The target was a META domain-containing protein from Leucobacter.

Target sequence: MSAVNGRVLGTWASDEPGRPTLVFDASGTVRGSDGCNRIVSKYEETDAGARIAPFVITAVACVGVDQWLAGVASVTLAGGKLTVANAAGVVIGELRRDA

Starting binder: EEFEEAVYVIRNAGPVENEEEREEIAELMAELALEIIEEIEEATGGNADFKIYIKYDDNGNMIAYIHVYFHKEEEEQ

Structure prediction before any mutation:
């Protein structure tokens, strides 16, 4: 029995400079920006949130933006926030539901 | 009047371990490149030129370069 939970669906952003953002859609695609460069990948829902597949990213040079979201490998939904971790499982930031 | 040049670079992030993942990355890359081009076309009213080329390395990494030339020229009739 596969449940379509959809708990990560929608737009999640941080209010910091560059406004890093992830948008999860129902097709299994996640897109977004690390504040400078655009990210596109696929994701799989997990019990805790989502795991993000290897992705493609633009590589434009920017100043004044912390591009931490480019390290994303998974997200955990807790307390109305997405906690973002890299491939080593280290928390690198968090996003809030936009709106 | 002036023009500006921008270069967009798209690459895979993280290791790609098999042909299926390589194909998925290529599809995502093409999709992102088209989105970028469409957004620029819309923003400039079609007054931008593009040159696109792809480089491959020995590890299966793919890098797409999108050169954008922003012009303020009248449309050709």
């Amino acid at each position: 029995m596969s449940a379509v939970n959809g708990r990560v669906l929608g737009t999640w952003a941080s209010d910091e400079p560059g406004r890093p953002t992830l948008v999860f859609d129902a097709s299994g695609t996640v897109r977004g920006s690390d504040g400078c460069n655009r990210i596109v990948s696929k994701y799989e829902e997990t019990d805790a949130g989502a795991r993000i597949a290897p992705f493609v990213i633009t590589a434009v040079a920017c100043v004044g933006v912390d591009q931490w979201l480019a390290g994303v490998a998974s997200v955990t939904l807790a307390g109305g926030k997405l906690t973002v971790a890299n491939a080593a499982g280290v928390v690198i930031g968090e996003l809030r539901r936009d709106a | 009047e002036e023009f500006e040049e921008a270069v967009y670079v798209i690459r895979n992030a993280g290791p790609v371990e098999n042909e299926e993942e390589r194909e998925e990355i290529a599809e995502l890359m093409a999709e992102l490149a088209l989105e970028i081009i469409e957004e620029i076309e819309e923003a400039t009213g079609g007054n931008a030129d593009f040159k696109i080329y792809i480089k491959y390395d020995d590890n299966g990494n793919m890098i797409a370069y999108i050169h954008v030339y922003f012009h303020k020229e009248e449309e050709e009739q």

All structures and effects on binding below were computed, and none was tested experimentally.

The first mutant was p.Ala13Glu/p.Leu28Met/p.Leu32Pro. The binder's loop residue Ala13 had packed on target Phe55 and shared a backbone hydrogen bond with it. In the first helix, Leu28 had touched target Ser41 and Val56, and Leu32 target Arg38, Val40 and Val56. The predicted effect was much weaker binding than the reference, the best design so far. No reliable complex emerged. Proline disrupts helices, making it a suspect, but the mutations were not separated.

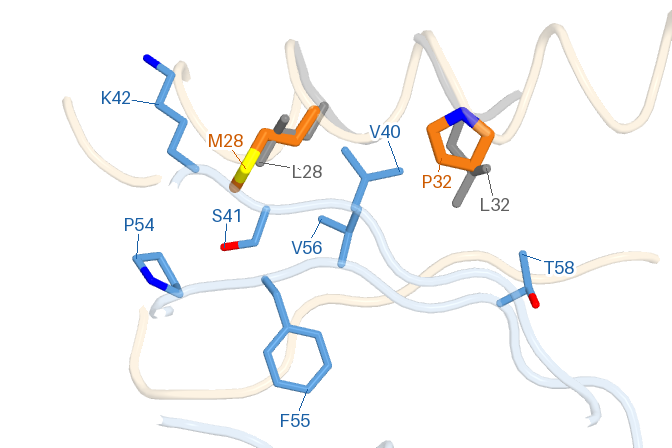
Mutations p.Leu28Met/p.Leu32Pro near target Val40, Ser41 and Val56, with old side chains gray, new ones orange and target residues blue. Here and below, any dashes link polar atoms that lie close in one sampled model; some don't hold up in repeat predictions, and the text doesn't count them.

In p.Ile10Trp/p.Ile25Glu, Ile10 of the binder's first strand had rested on target Val56, and helical Ile25 on Phe55 and Val56. Binding-wise, the mutant was predicted to be severely impaired. Its placement was uncertain; either a bulky ring or a charge might have disturbed this hydrophobic patch.

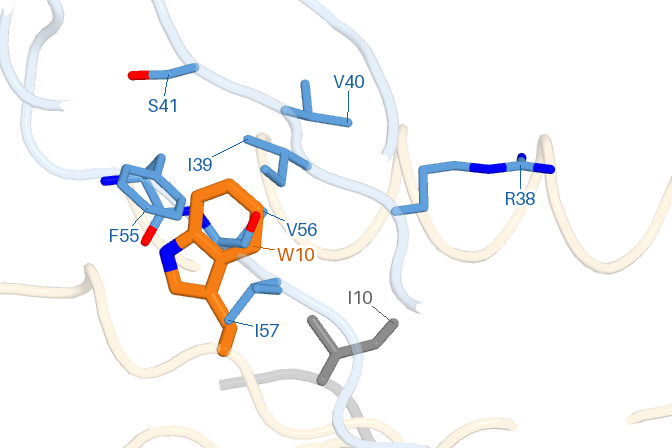
Mutation p.Ile10Trp, overlaid on the reference pose, near target Val40 and Val56.

The mutation p.Leu32Ile altered only the leucine lying against target Arg38, Val40 and Val56. Compared with the reference, the computed outcome was negative for binding. The model found no dependable pose. Isoleucine matches leucine in size but branches nearer the backbone, so shape probably mattered here.

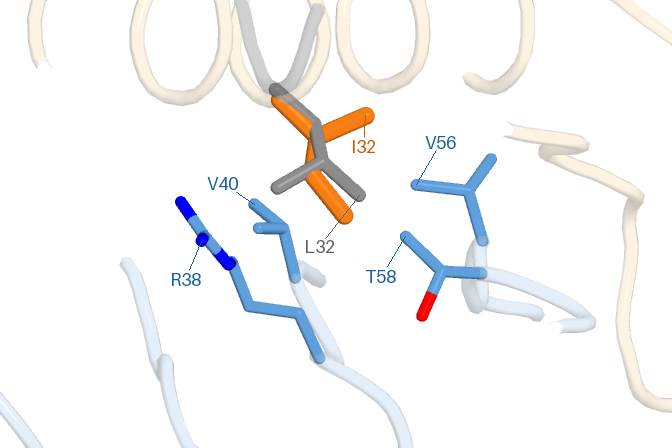
Mutation p.Leu32Ile beside target Arg38, Val40 and Val56.

Further along the helix, p.Ile36Leu replaced a residue that only grazed target Arg38 and Thr58. Binding was expected to become neither stronger nor weaker, and the reference stayed. Leucine grazed the same pair, suggesting that branching mattered little at this edge.

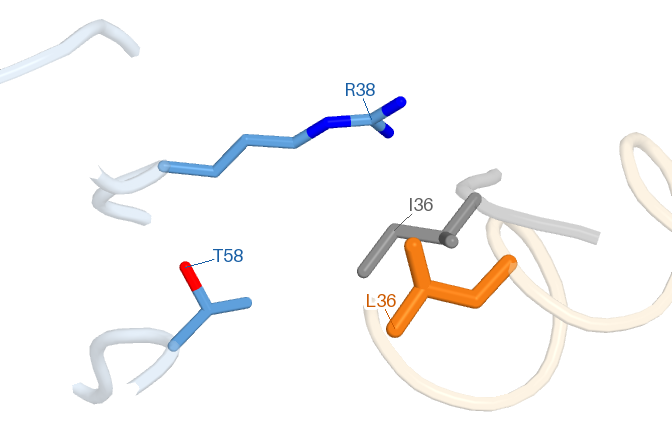
Mutation p.Ile36Leu near target Arg38 and Thr58.

With p.Leu32Phe, an aromatic ring took the leucine's place against target Arg38, Val40 and Val56. In predicted binding, this mutant was impaired. It could not be docked with confidence. Phenylalanine is also hydrophobic, but its broad, rigid ring may have fitted poorly.

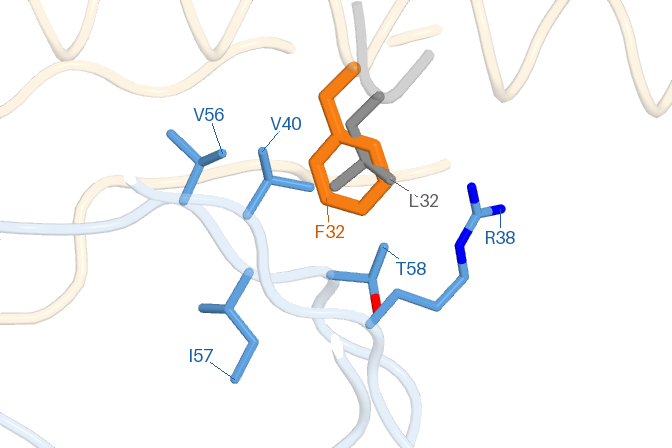
Mutation p.Leu32Phe among target Arg38, Val40, Val56 and Ile57.

In p.Arg11Lys/p.Leu28Phe, strand residue Arg11 had made a backbone hydrogen bond with target Ile57, while Leu28 had touched Ser41 and Val56. Against the reference, the modeled outcome was unfavorable for binding. The pose was unresolved. Lysine retains both the charge and the backbone groups, so the added ring seemed the likelier cause, though neither was tried alone.

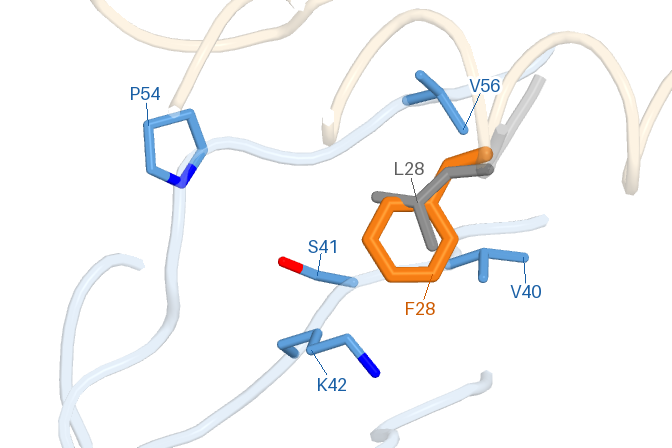
Mutation p.Leu28Phe near target Ser41, Lys42 and Val56.

Next came p.Ala13Asn/p.Glu35Asp. Ala13 had lain against target Phe55, and helical Glu35 had formed a salt bridge with target Arg31. The expected effect was stronger binding, and this mutant became the reference. Asn13 kept the Phe55 contacts and added a hydrogen bond to the backbone of target Ala70. Asp35 preserved the bridge, and binder Leu28 gained contact with target Lys42. Asparagine's amide or the shorter acid could have helped.

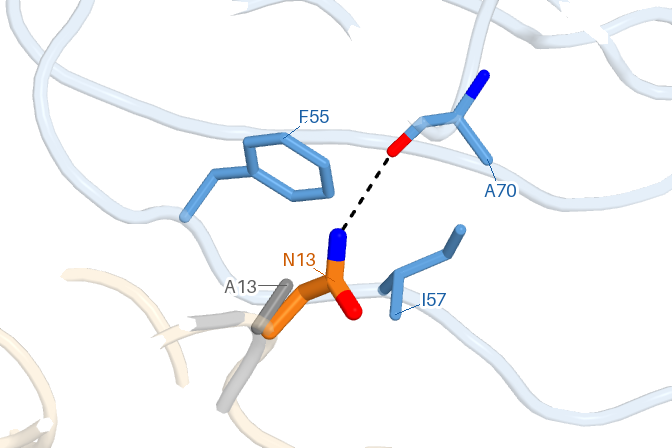
Mutation p.Ala13Asn with target Phe55, Ile57 and Ala70.

The mutation p.Ile10Phe enlarged the strand residue resting on target Val56. Binding-wise, the mutant was modeled as impaired. Phe10 reached target Thr58 as well as Val56, so its contacts did not explain the decline. Touching more of the target did not guarantee a better design.

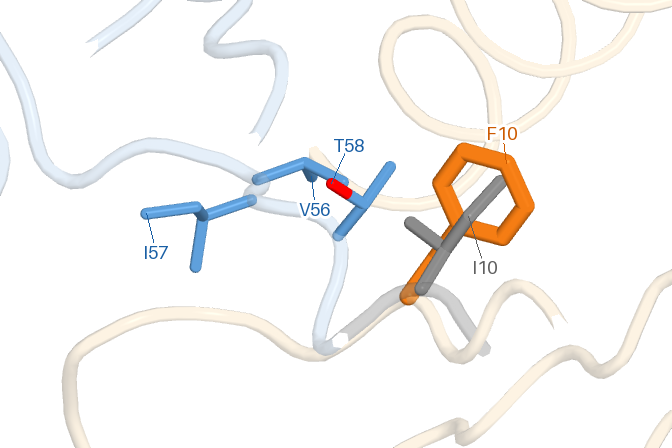
Mutation p.Ile10Phe beside target Val56, Ile57 and Thr58.

In p.Ile10Tyr/p.Asn13Tyr/p.Ile36His, Ile10 had touched target Val56, Asn13 had bonded to Phe55 and Ala70, and Ile36 had brushed Thr58. Relative to the reference, the computed outcome was strongly negative for binding. No trustworthy arrangement was found. This fitted a poor tolerance of rings at binder position 10, although the other mutations could have contributed.

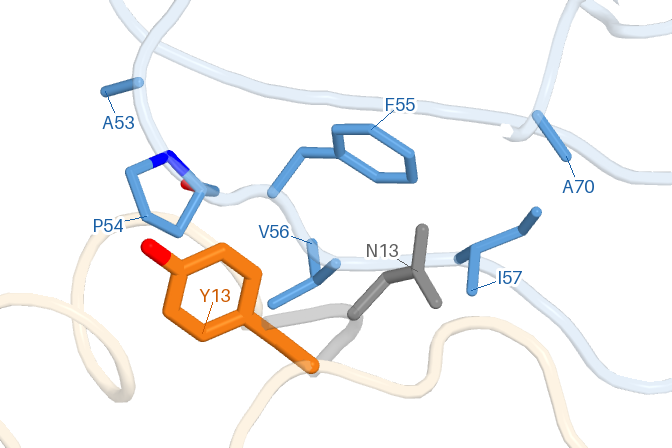
Mutation p.Asn13Tyr, overlaid on the reference pose, near target Phe55 and Ala70.

The mutation p.Glu31Met removed a helical acid that had paired with target Arg31. Binding was predicted to strengthen, and the mutant became the reference. Met31 packed on target Thr29 and Val40, while binder Leu32 lost contact with target Thr58. Nonpolar packing was apparently worth more here than the salt bridge, perhaps because binder Asp35 already supplied a partner for that arginine.

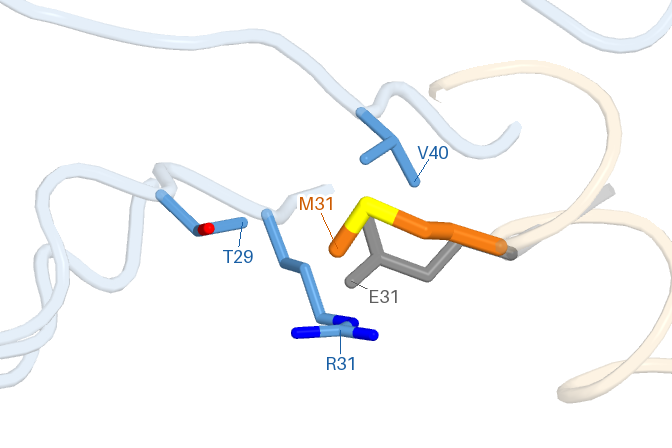
Mutation p.Glu31Met among target Thr29, Arg31 and Val40.

In p.Leu32Met/p.Glu39Ile, Leu32 had packed on target Arg38, Val40, Val56 and now Ile57, and helical Glu39 had formed a salt bridge with Arg38. For binding, the mutant was predicted to be worse. Met32 additionally reached target Ile39 and Thr58, but the binder's new Ile39 only skimmed Arg38, and its Arg11 stopped packing on target Ile57. The lost bridge or methionine's different shape might have been responsible.

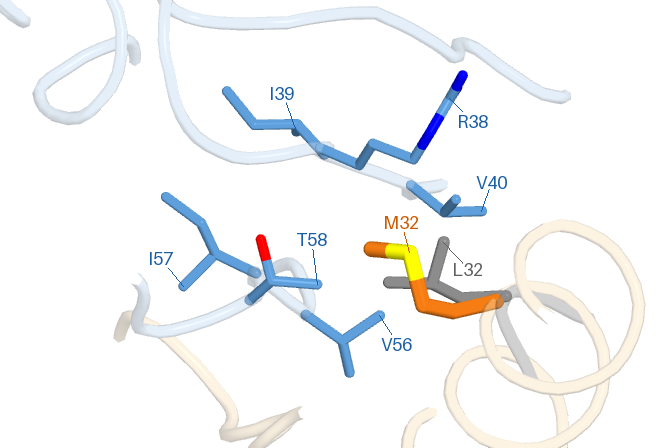
Mutation p.Leu32Met among target Arg38, Val40, Val56 and Thr58.

The mutant p.Arg11Tyr/p.Asn13Ile/p.Leu32Tyr changed the binder's Arg11 on target Ile57, its Asn13 by Phe55 and Ala70, and its Leu32 over Arg38, Val40, Val56 and Ile57. Set against the reference, the computed outcome was far poorer binding. The complex could not be modeled reliably. Tyr32 recalled the earlier phenylalanine, but losing the Asn13 amide or adding Tyr11 could also have hurt.

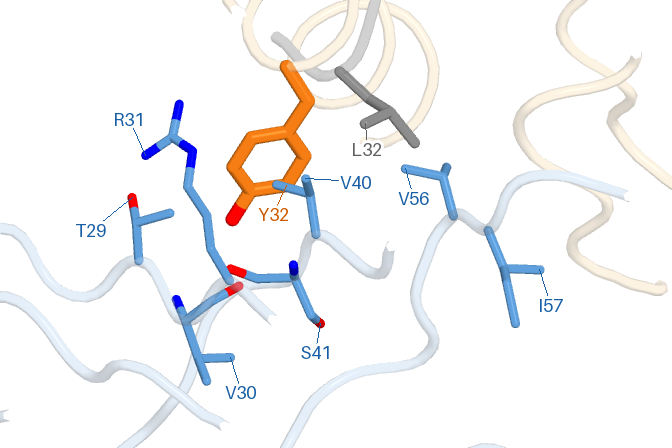
Mutation p.Leu32Tyr, overlaid on the reference pose, near target Arg31, Val40 and Val56.

In p.Tyr8Ile/p.Arg11Val/p.Glu39Asp, strand residue Tyr8 had made no steady target contact, Arg11 had bonded to and packed on target Ile57, and Glu39 had paired with Arg38. The predicted effect was tighter binding, and all three mutations were carried forward. Ile8 lightly touched target Thr58, Val11 kept the backbone bond without the packing, and Asp39 kept the salt bridge. Isoleucine and valine favor strands and may have steadied this one, but no single mutation could be credited.

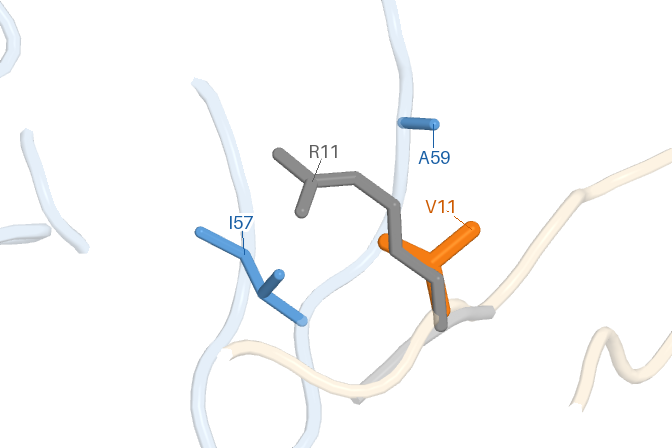
Mutation p.Arg11Val beside target Ile57 and Ala59.

The mutation p.Asp35Leu replaced the binder's acidic partner for target Arg31. Binding-wise, the mutant was expected to be impaired. Leu35 made only glancing contact with target Arg31, Arg38 and Val40, and binder Met31 lost target Thr29. Unlike at position 31, a hydrophobic side chain apparently gained too little packing to repay the lost bridge.

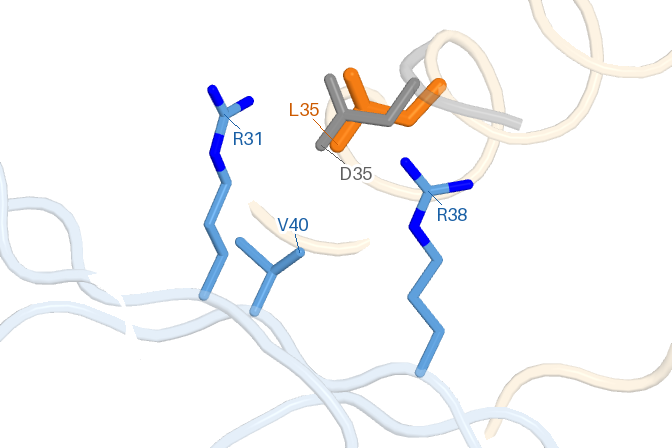
Mutation p.Asp35Leu near target Arg31, Arg38 and Val40.

With p.Gly14Glu, a side chain was added at a loop position that had lacked lasting target contact. Compared with the reference, the computed outcome was positive for binding, and this mutant took its place. Glu14 packed on target Pro54, and binder Asn13 gained another hydrogen bond to the Phe55 backbone, while Leu28 lost contact with target Val40. No salt bridge appeared, so the benefit may have come from packing or a less flexible loop.

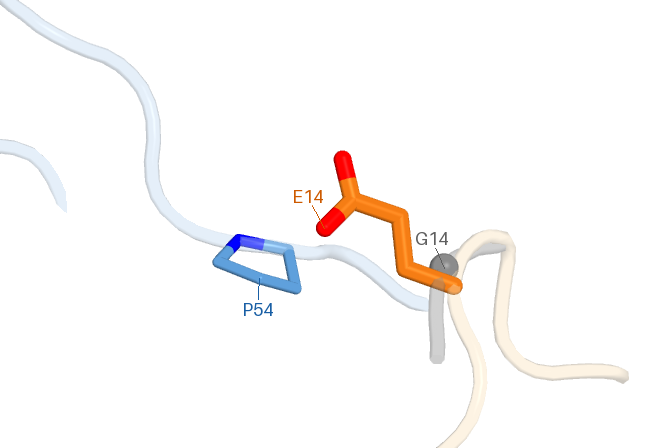
Mutation p.Gly14Glu beside target Pro54.

The mutation p.Gly60Asn lay in the binder's third strand, where glycine had no steady contact with the target. The modeled effect was weaker binding. Asn60 made no steady contact either, so the interface offered no explanation; the binder's own fold may have preferred glycine.

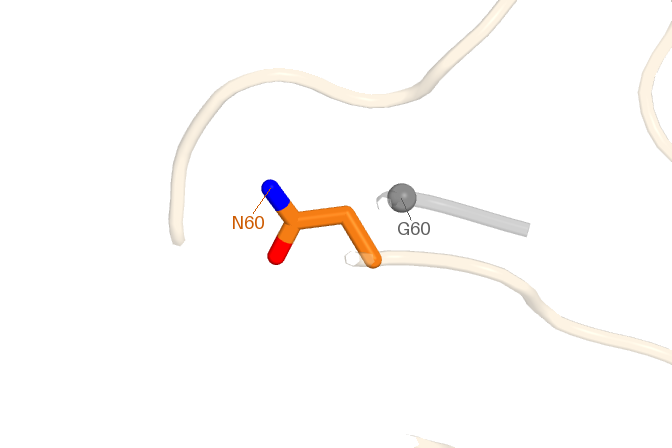
Mutation p.Gly60Asn, with no target residue close enough to be drawn.

In p.Glu14Ile/p.Leu32His, Glu14 had rested on target Pro54, and Leu32 on Arg38, Val40, Val56 and Ile57. In predicted binding, the mutant was greatly impaired. Ile14 still touched Pro54, and His32 hydrogen-bonded to the Arg38 backbone but lost Ile57. Binder residues 13, 28 and 31 each gained packing. A polar ring among the target's valines may have been costly, though Ile14 could have shared the blame.

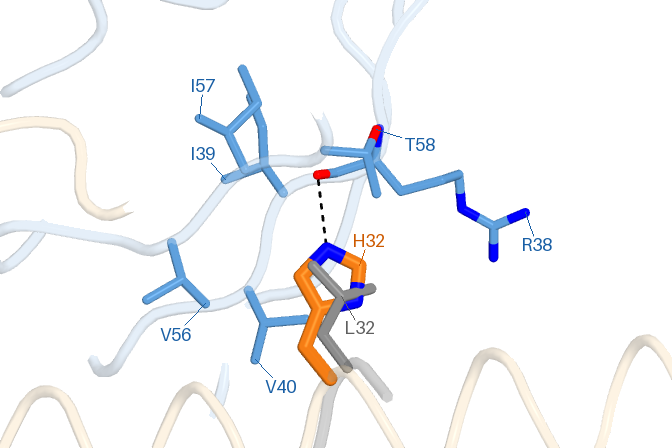
Mutation p.Leu32His among target Arg38, Val40, Val56 and Ile57.

The best design carried p.Tyr8Ile/p.Arg11Val/p.Ala13Asn/p.Gly14Glu/p.Glu31Met/p.Glu35Asp/p.Glu39Asp. It had a confidently modeled interface and was predicted to bind far better than the starting binder.

Final binder: EEFEEAVIVIVNNEPVENEEEREEIAELMAMLALDIIEDIEEATGGNADFKIYIKYDDNGNMIAYIHVYFHKEEEEQ

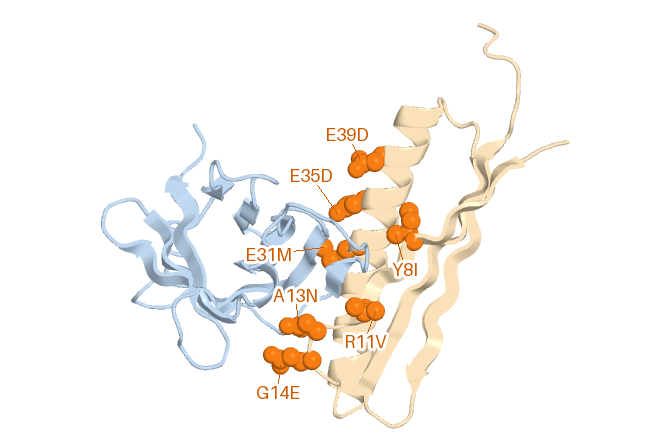
The final complex, with the target pale blue, the binder pale orange and side chains differing from the start as orange spheres.

Overall, the predictions favored a binder whose Val9, Val11 and Asn13 paired through backbone hydrogen bonds with target Ala59, Ile57 and Phe55. Asn13 offered an additional polar contact, and Glu14 covered target Pro54. Around target Val56, the favored designs kept the aliphatic Ile10, Ile25, Leu28, Met29 and Leu32, with Met31 extending the packing to target Thr29 and Val40. Acids at binder positions 35 and 39, both aspartate in the best design, met target Arg31 and Arg38.

The predictions argued against rings at binder positions 10 and 32, and indeed against every replacement tried for Leu32, although only isoleucine and phenylalanine were tested there alone. They also disfavored leucine at 35, asparagine at 60 and, less certainly, phenylalanine at 28 or removal of the acid at 39.